# Designing a nanobody against an RNA-binding S4 domain protein

The target is an RNA-binding S4 domain protein from Hyphomicrobiales, and the sequence here may be just one domain of it. The site spans several strands, their neighboring loops and the C-terminal tail.

Target: MTERQRLDKWLWFARVVKTRTLAARLVTDGHVRLNSQKVTTPAKPIGAGDILTIALETKVRVLRVVAPGLRRGGYPEAKLLFEELTEDDAAVTKIPLEP

Starting nanobody: EVQLVESGGGLVQPGGSLRLSCAASGRIYNFGILGWYRQAPGKGRELVAGIRTADGGTGYADSVKGRFTISRDNAKNTLYLQMNSLRPEDTAVYYCAFILMIRFGPYKFRYFYWGQGTLVTVSS

Co-folded model of the target and the binder:
């Protein structure tokens, strides 16, 4: 079991957005999915292992939460909070059961 | 975080049977597919069969329909591939895979976790 942290705070600590207010707005506007389901509550607790899908203005990011943040530090510190899964842009491998 | 370990490969004669196993560990999300891929010498990796983790729905490549059966034991977190009526063209390294299936509007994202593979040789 790992510590849980507010979604909006985590997004800010992970440097997904520039301000805590933008993080909360991103969530309330329906631009975040938690484990494939829409979340609109900025205070939603998240923890290690959760998968976040985040629609930003020009791109979509898929992040696996690694740890809660302690503060909004620099980018090297922020990178430790998640693993980026966004790399798959077009599978060369056929996927079964996909329409 | 997801880890996959295959076993059960070996040498078998044409017409024979073999059962592959894949032990899965870590978090297996309900928005993905557990499946088997194979790679013959000099060829690309191709789909064999898959099970959707949300509802257990299965799918098969045309080349194996009626001969191969995919199944999952959720209690043991193990994926199986029963291979019957084997042919020389089934010779390949077989890989267990877990595929995260992520959608956001028109965007589709997939992230693959792969096992190390197990060799199946079908030969006289």
């Amino acid at each position: 079991m790992t510590e849980r942290q507010r979604l909006d705070k985590w997004l800010w600590f992970a440097r997904v957005v520039k301000t805590r207010t933008l993080a909360a707005r991103l969530v309330t506007d329906g631009h975040v999915r938690l484990n494939s389901q829409k979340v609109t509550t900025p205070a939603k607790p998240i923890g290690a292992g959760d998968i976040l899908t985040i629609a930003l203005e020009t791109k979509v990011r898929v992040l696996r939460v690694v740890a809660p943040g302690l503060r909004r530090g620099g980018y090297p510190e922020a990178k430790l909070l998640f693993e980026e899964l966004t790399e798959d842009d077009a599978a060369v491998t056929k996927i079964p059961l996909e329409p | 975080e997801v880890q996959l370990v295959e076993s059960g490969g070996g040498l078998v004669q044409p017409g024979g049977s073999l059962r592959l196993s894949c032990a899965a560990s870590g978090r297996i999300y309900n928005f993905g597919i557990l499946g088997w891929y194979r790679q013959a010498p000099g060829k690309g990796r191709e789909l064999v069969a898959g099970i959707r983790t949300a509802d257990g729905g299965t799918g098969y490549a045309d080349s194996v329909k009626g001969r191969f059966t995919i199944s999952r034991d959720n209690a043991k977190n193990t994926l199986y591939l029963q291979m019957n009526s084997l042919r020389p063209e089934d010779t390949a390294v077989y890989y267990c895979a877990f595929i995260l299936m992520i959608r956001f509007g028109p965007y589709k994202f997939r992230y693959f976790y792969w096992g190390q593979g197990t060799l199946v040789t079908v030969s006289s």

Numbering runs sequentially along each chain, without an antibody scheme. None of these binders has been made or tested, so structures and binding effects alike are predictions. Every mutation is in the binder, and each design builds on the running best, initially the starting nanobody.

## CDR3 and CDR2

The first design combines I99L, F104G and Y107F in CDR3. I99 rests on target I95, F104 covers target H31, V32, R33, T53 and A55, and Y107 meets target V60. The binder with these mutations is predicted to underperform the running best by a wide margin. No reliable pose emerges. Stripping away the broad F104 ring is a plausible cause, but the mutations aren't separated.

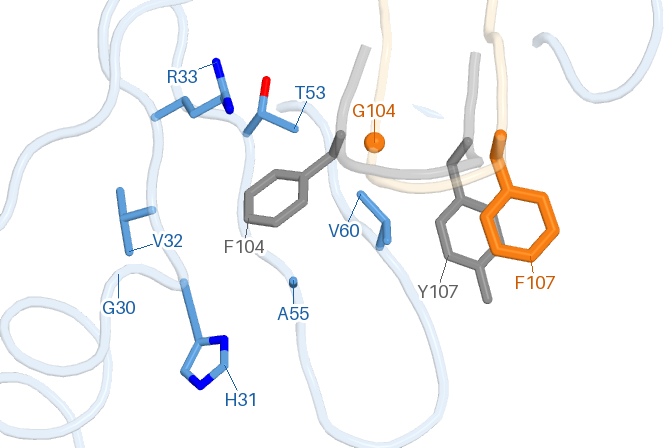
F104G and Y107F on the earlier pose near target H31, R33, T53 and V60, with old side chains gray, new ones orange and target residues blue. Only one of the repeated predictions is pictured each time, with dashes for its possible hydrogen bonds; the text follows the consensus of the predictions, so the two can differ.

R52M changes a CDR2 arginine that only grazes target L97. In terms of predicted binding, it is a step backward from the running best. Methionine grazes L97 too, but elsewhere binder I33 loses target P96, binder Y37 loses its hydrogen bond to the target K94 backbone, and binder L47 loses K94. I'll call these the tail contacts. Their loss suggests an indirect effect on how the target's tail lies.

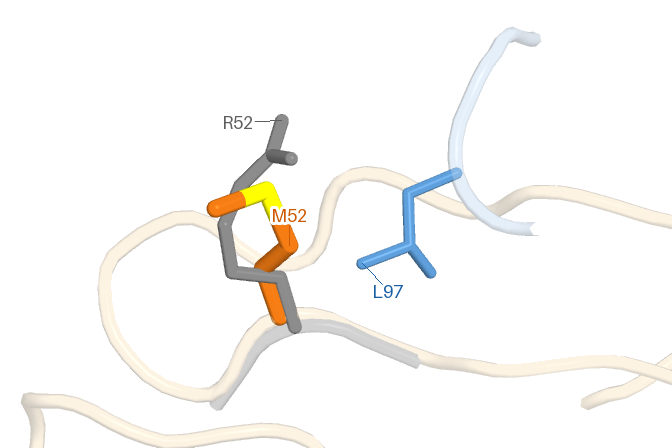
R52M beside target L97.

Y111L replaces a CDR3 tyrosine lying against target L85. The way I see the prediction, it is a large loss for binding. The complex has no dependable pose, leaving no contacts to explain why leucine fares poorly in this background.

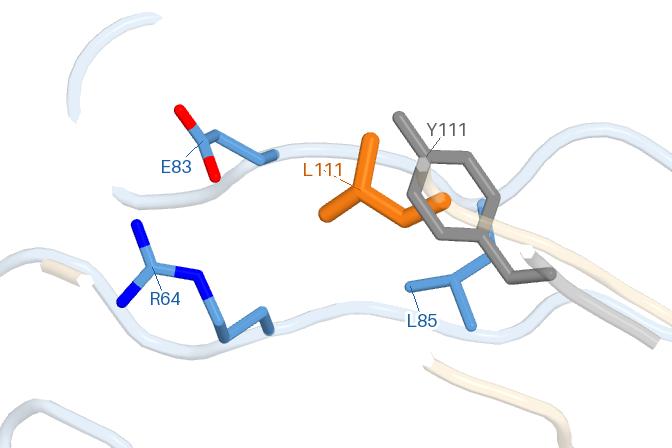
Y111L with target R64, E83 and L85.

M101L alters a CDR3 methionine touching target I95 and E98. Against the target, the M101L form is predicted to perform better than the running best. Leucine itself only brushes target S36 and I95. However, binder I33 gains target L97, and binder F109 trades target V60 for L85 and E87. The shorter, branched side chain may help its neighbors settle. M101L is carried forward.

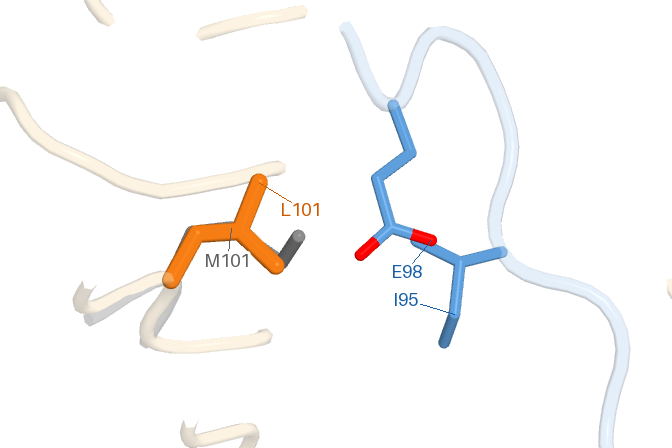
M101L near target I95 and E98.

Consider G59R, at a CDR2 glycine that skims target L97. It is predicted to worsen binding. Arginine makes only glancing contact with target P99. Binder Y37 now meets target I95 and hydrogen-bonds to the P96 backbone, and binder L47 reaches target E98, but the original tail contacts disappear. The added bulk seems to shift the tail into a less favorable position.

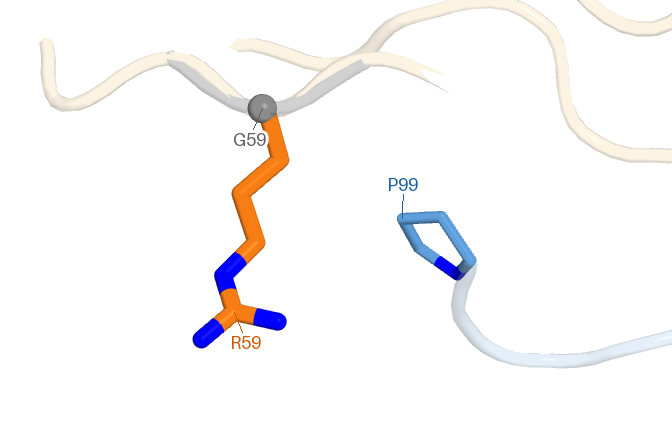
G59R near target P99, with the old binder laid onto the new pose.

## CDR1 and the CDR3 side chains

Next come R27K, I99M and I102Q. In CDR1, R27 forms a salt bridge with target D50 and a hydrogen bond to the target G49 backbone. I99 touches target I95, and I102 touches target T53. Once these mutations are made, the binder is expected to grip far more loosely than the running best does. Its placement becomes uncertain. Lysine keeps the charge but lacks arginine's hydrogen-bonding geometry, while glutamine makes a nonpolar contact polar. Either could matter, as could I99M.

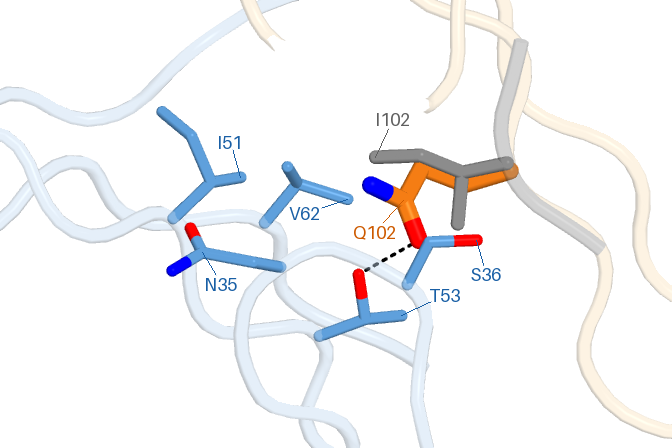
I102Q near target I51, T53 and V62.

F109N replaces a ring nestled against target V62, L85, T86 and E87. The binder with F109N underperforms the running best in the prediction. Asparagine hardly reaches even E87, and the tail contacts go, although binder I33 picks up target I95. A small polar side chain probably cannot cover this partly hydrophobic patch.

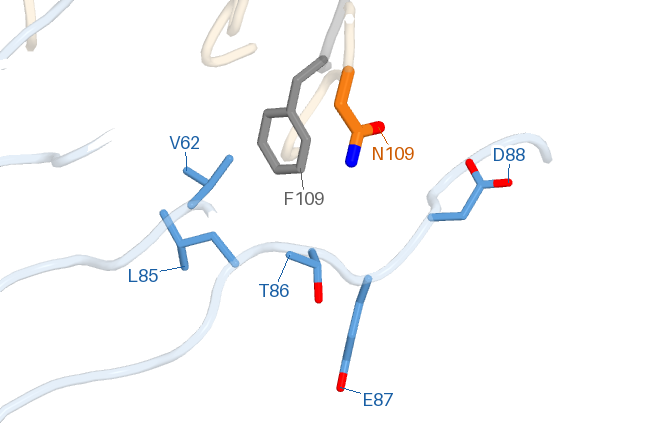
F109N with target V62, L85, T86 and E87.

Another design groups Y29R, G59L and F104L. Y29 lies on target I51 and hydrogen-bonds to the target G49 backbone, G59 skims target L97, and F104 spans the target patch around H31 and T53. For computed binding, this is a big step backward from the running best. No convincing pose is found. Losing the aromatic rings and adding bulk at 59 are all possible causes.

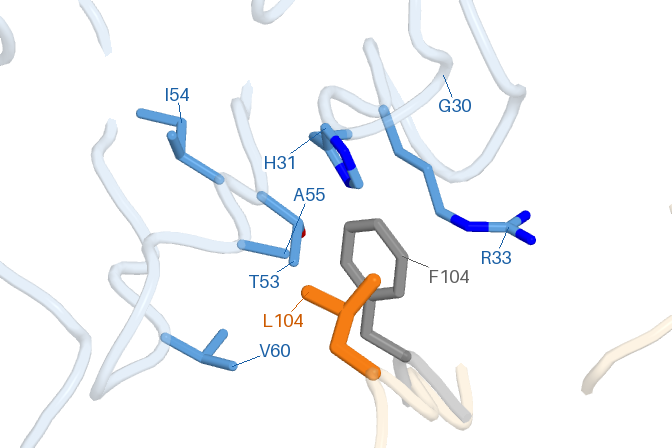
F104L near target H31, R33, T53 and A55.

G50K, F109I and Y111H go in together. G50 lightly touches target P96 and L97, F109 occupies its patch by target V62, and Y111 contacts target L85 and T86. As I read the model, the combination is a loss for binding. K50 brushes target L97, E98 and P99. I109 gives up L85, while H111 keeps it and hydrogen-bonds to the T86 backbone. Binder Y37 and W114 gain target I95, and binder I99 gains target L97, yet the tail contacts vanish again. The new interactions apparently don't make up for the old.

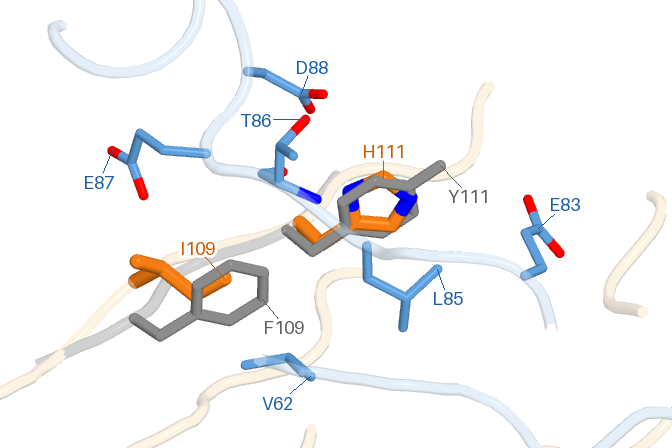
F109I and Y111H near target V62, L85, T86 and E87.

Now take Y107F, Y111L and Y113K. Y107 touches target V60, Y111 touches target L85 and T86, and Y113 has no consistent partner. Against the target, this form is modelled as performing better than the running best. F107 reaches target T53 and V62 as well as V60, L111 sits against target L85 and D88, and K113 stays uninvolved. Binder I33 lets go of target L97.

Dropping the hydroxyl at 107 may suit that mostly nonpolar strand surface, but no single mutation can take the credit. Y111L fared badly alone, before M101L was present, so its effect seems to depend on its neighbors. All three are carried forward.

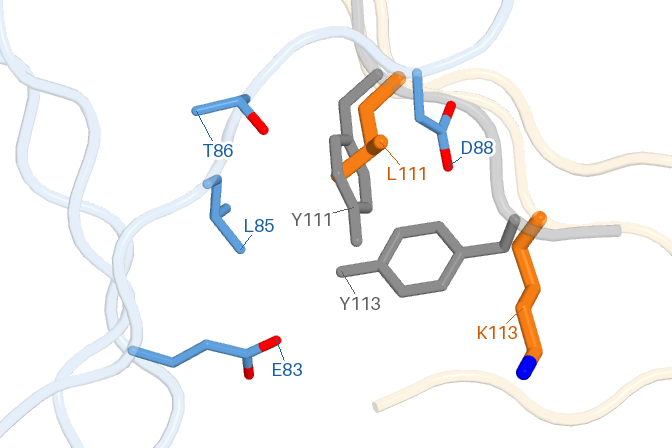
Y111L and Y113K with target E83, L85, T86 and D88.

## The target's tail and strands

Consider I33K, G50L and I99E, where I33 rests on target P96, G50 grazes target P96 and L97, and I99 meets target I95. Together they are predicted to worsen binding sharply. The binder finds no clear pose. Placing charges against a hydrophobic stretch is likely costly, and leucine at 50 may crowd it.

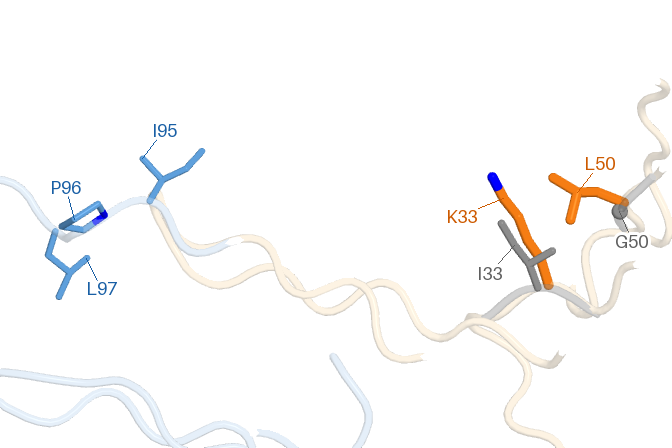
I33K and G50L beside target I95, P96 and L97.

R27Y, F109Y and F112W change the salt bridge to target D50, the ring beside target V62 and L85, and the ring against target V92 and I95, respectively. With these made, the binder is expected to hold the target much more loosely than the running best does. There is no trustworthy pose. The lost charge or either enlarged ring could be responsible.

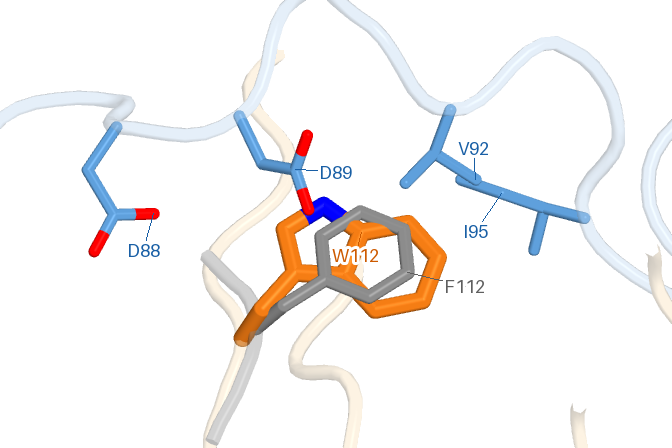
F112W on the earlier pose, near target D88, V92 and I95.

The next design carries R27K, I102M and F104T. R27 pairs with target D50, I102 touches target T53, and F104 covers target H31, R33, T53 and A55. This binder is predicted to fall far short of the running best, and its pose is unresolved. Threonine presumably cannot span what phenylalanine covers, though the other mutations cloud that inference.

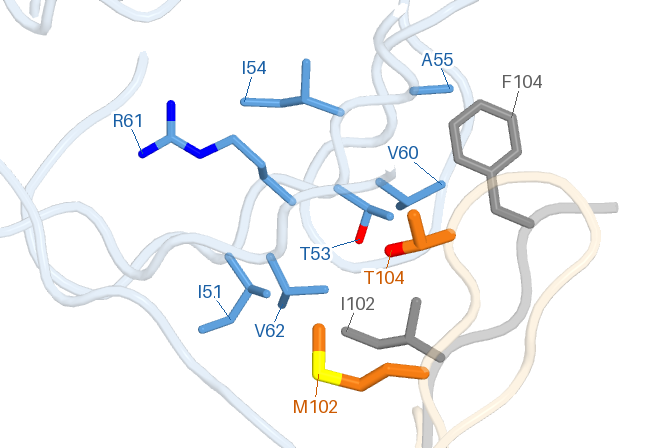
F104T and I102M on the earlier pose, near target T53, A55, V60 and V62.

## Around target I51 and I95

Y29L replaces the tyrosine that lies on target I51 and hydrogen-bonds to the target G49 backbone. In terms of predicted binding, it is a major step backward from the running best. No firm pose remains. Leucine is hydrophobic but offers neither the ring nor the hydroxyl, suggesting that hydrophobicity alone is insufficient here.

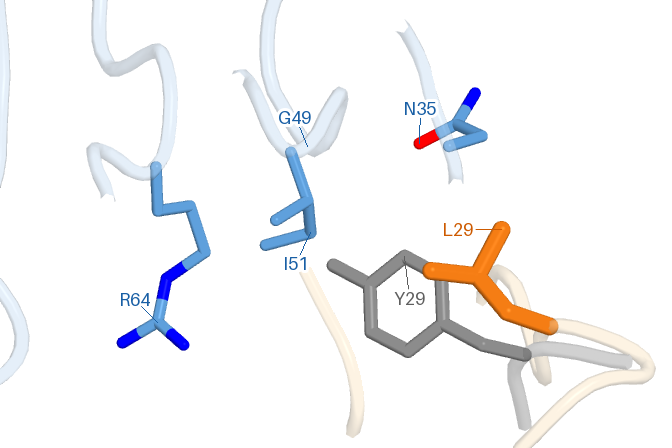
Y29L near target N35, G49 and I51.

F112Y adds a hydroxyl to the ring touching target V92 and I95. The way I see the computed result, it is a large loss for binding. Tyrosine keeps both partners and even adds a backbone hydrogen bond with target D88, so the contacts don't explain it. A poorly accommodated hydroxyl is only a guess.

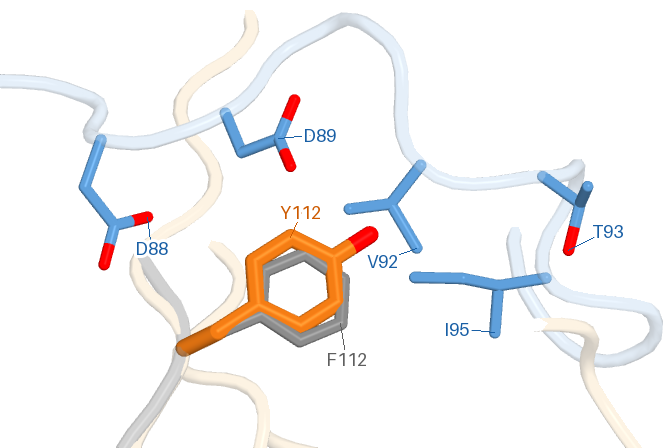
F112Y with target D88, V92 and I95.

Y29W puts a larger ring at the position contacting target G49 and I51. The Y29W form is predicted to perform far worse than the running best, and it cannot be placed with confidence. Tryptophan can donate a hydrogen bond, but from a different position. Together with Y29L, this suggests that the site favors tyrosine's particular shape and hydroxyl.

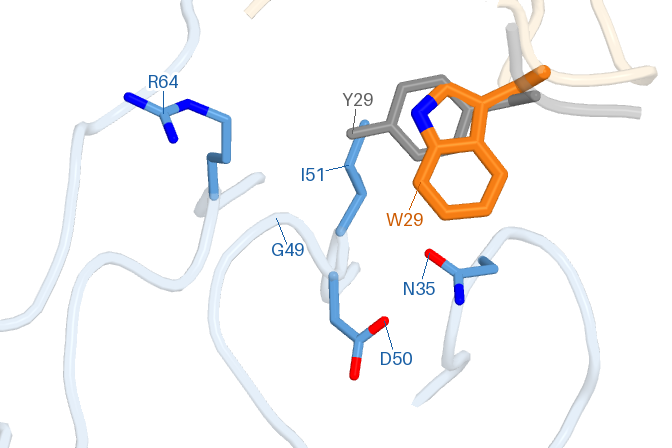
Y29W near target G49, D50 and I51.

Consider F31D, at a CDR1 ring resting against target N35, S36 and I51. It is predicted to worsen binding greatly, with no settled pose. Aspartate probably leaves a gap while bringing a charge close to the target's hydrophobic I51.

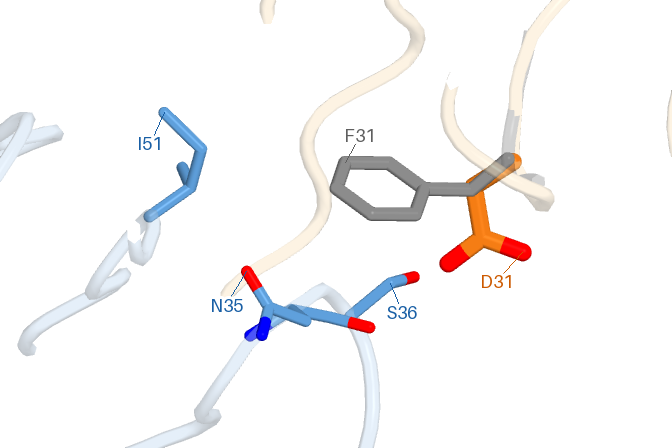
F31D on the earlier pose, beside target N35, S36 and I51.

R27Y, I51Q and I102Q come as a set. R27 pairs with target D50, the binder's own I51 in CDR2 just grazes target L97, and I102 meets target T53. Once they are made, the binder is expected to grip far more loosely than the running best does. No credible pose appears. Losing the salt bridge may contribute, as may replacing either isoleucine with a polar residue.

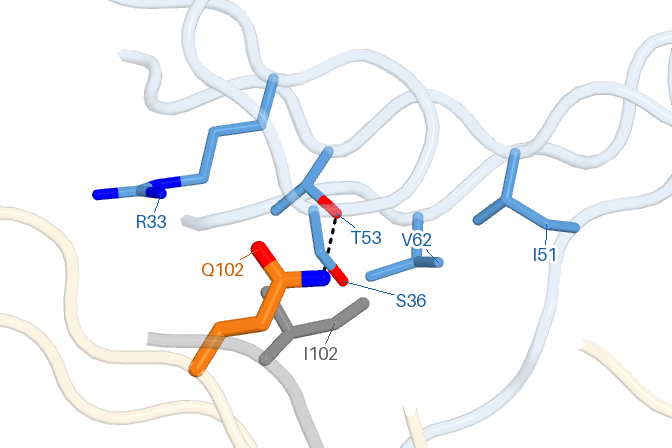
I102Q near target R33, I51, T53 and V62.

## What this target wants from a binder

The overall best design carries M101L, Y107F, Y111L and Y113K. It is predicted to bind far better than the starting nanobody, with moderate confidence in the modelled interface.

Best design: EVQLVESGGGLVQPGGSLRLSCAASGRIYNFGILGWYRQAPGKGRELVAGIRTADGGTGYADSVKGRFTISRDNAKNTLYLQMNSLRPEDTAVYYCAFILLIRFGPFKFRLFKWGQGTLVTVSS

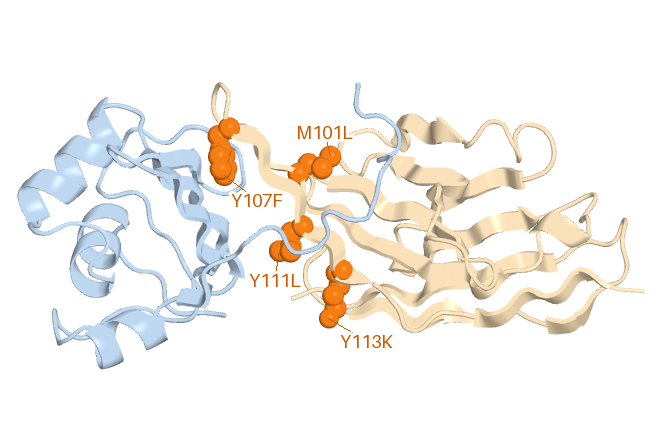
The whole final complex, with the target pale blue, the binder pale orange and side chains that differ from the start shown as orange spheres.

The predictions favor aromatic coverage around target I51: binder Y29, with its hydrogen bond to target G49, and binder F31. Nearby, binder R27 and E1 form salt bridges with target D50 and R64, although E1 also sits near the like charge of target E83.

Across the strands and adjoining loops, they favor a hydrophobic CDR3, with I102, F104, F107 and F109 covering target H31, T53, V60, V62 and L85. The evidence for R27, I102 and F104 comes only from grouped mutations, and L111 is favored only alongside the other retained changes.

Along the tail, they favor nonpolar I99, L101 and F112 around target I95, with binder R110 pairing with target E98. Binder I33, Y37 and L47 should keep their hold on target K94 and P96, which loosened in several designs predicted to bind worse.

The predictions argue against small polar replacements for F31 or F109, leucine or tryptophan at 29, tyrosine at 112, and CDR2 changes that displace the tail. An extra hydrogen bond is no guarantee of better predicted binding.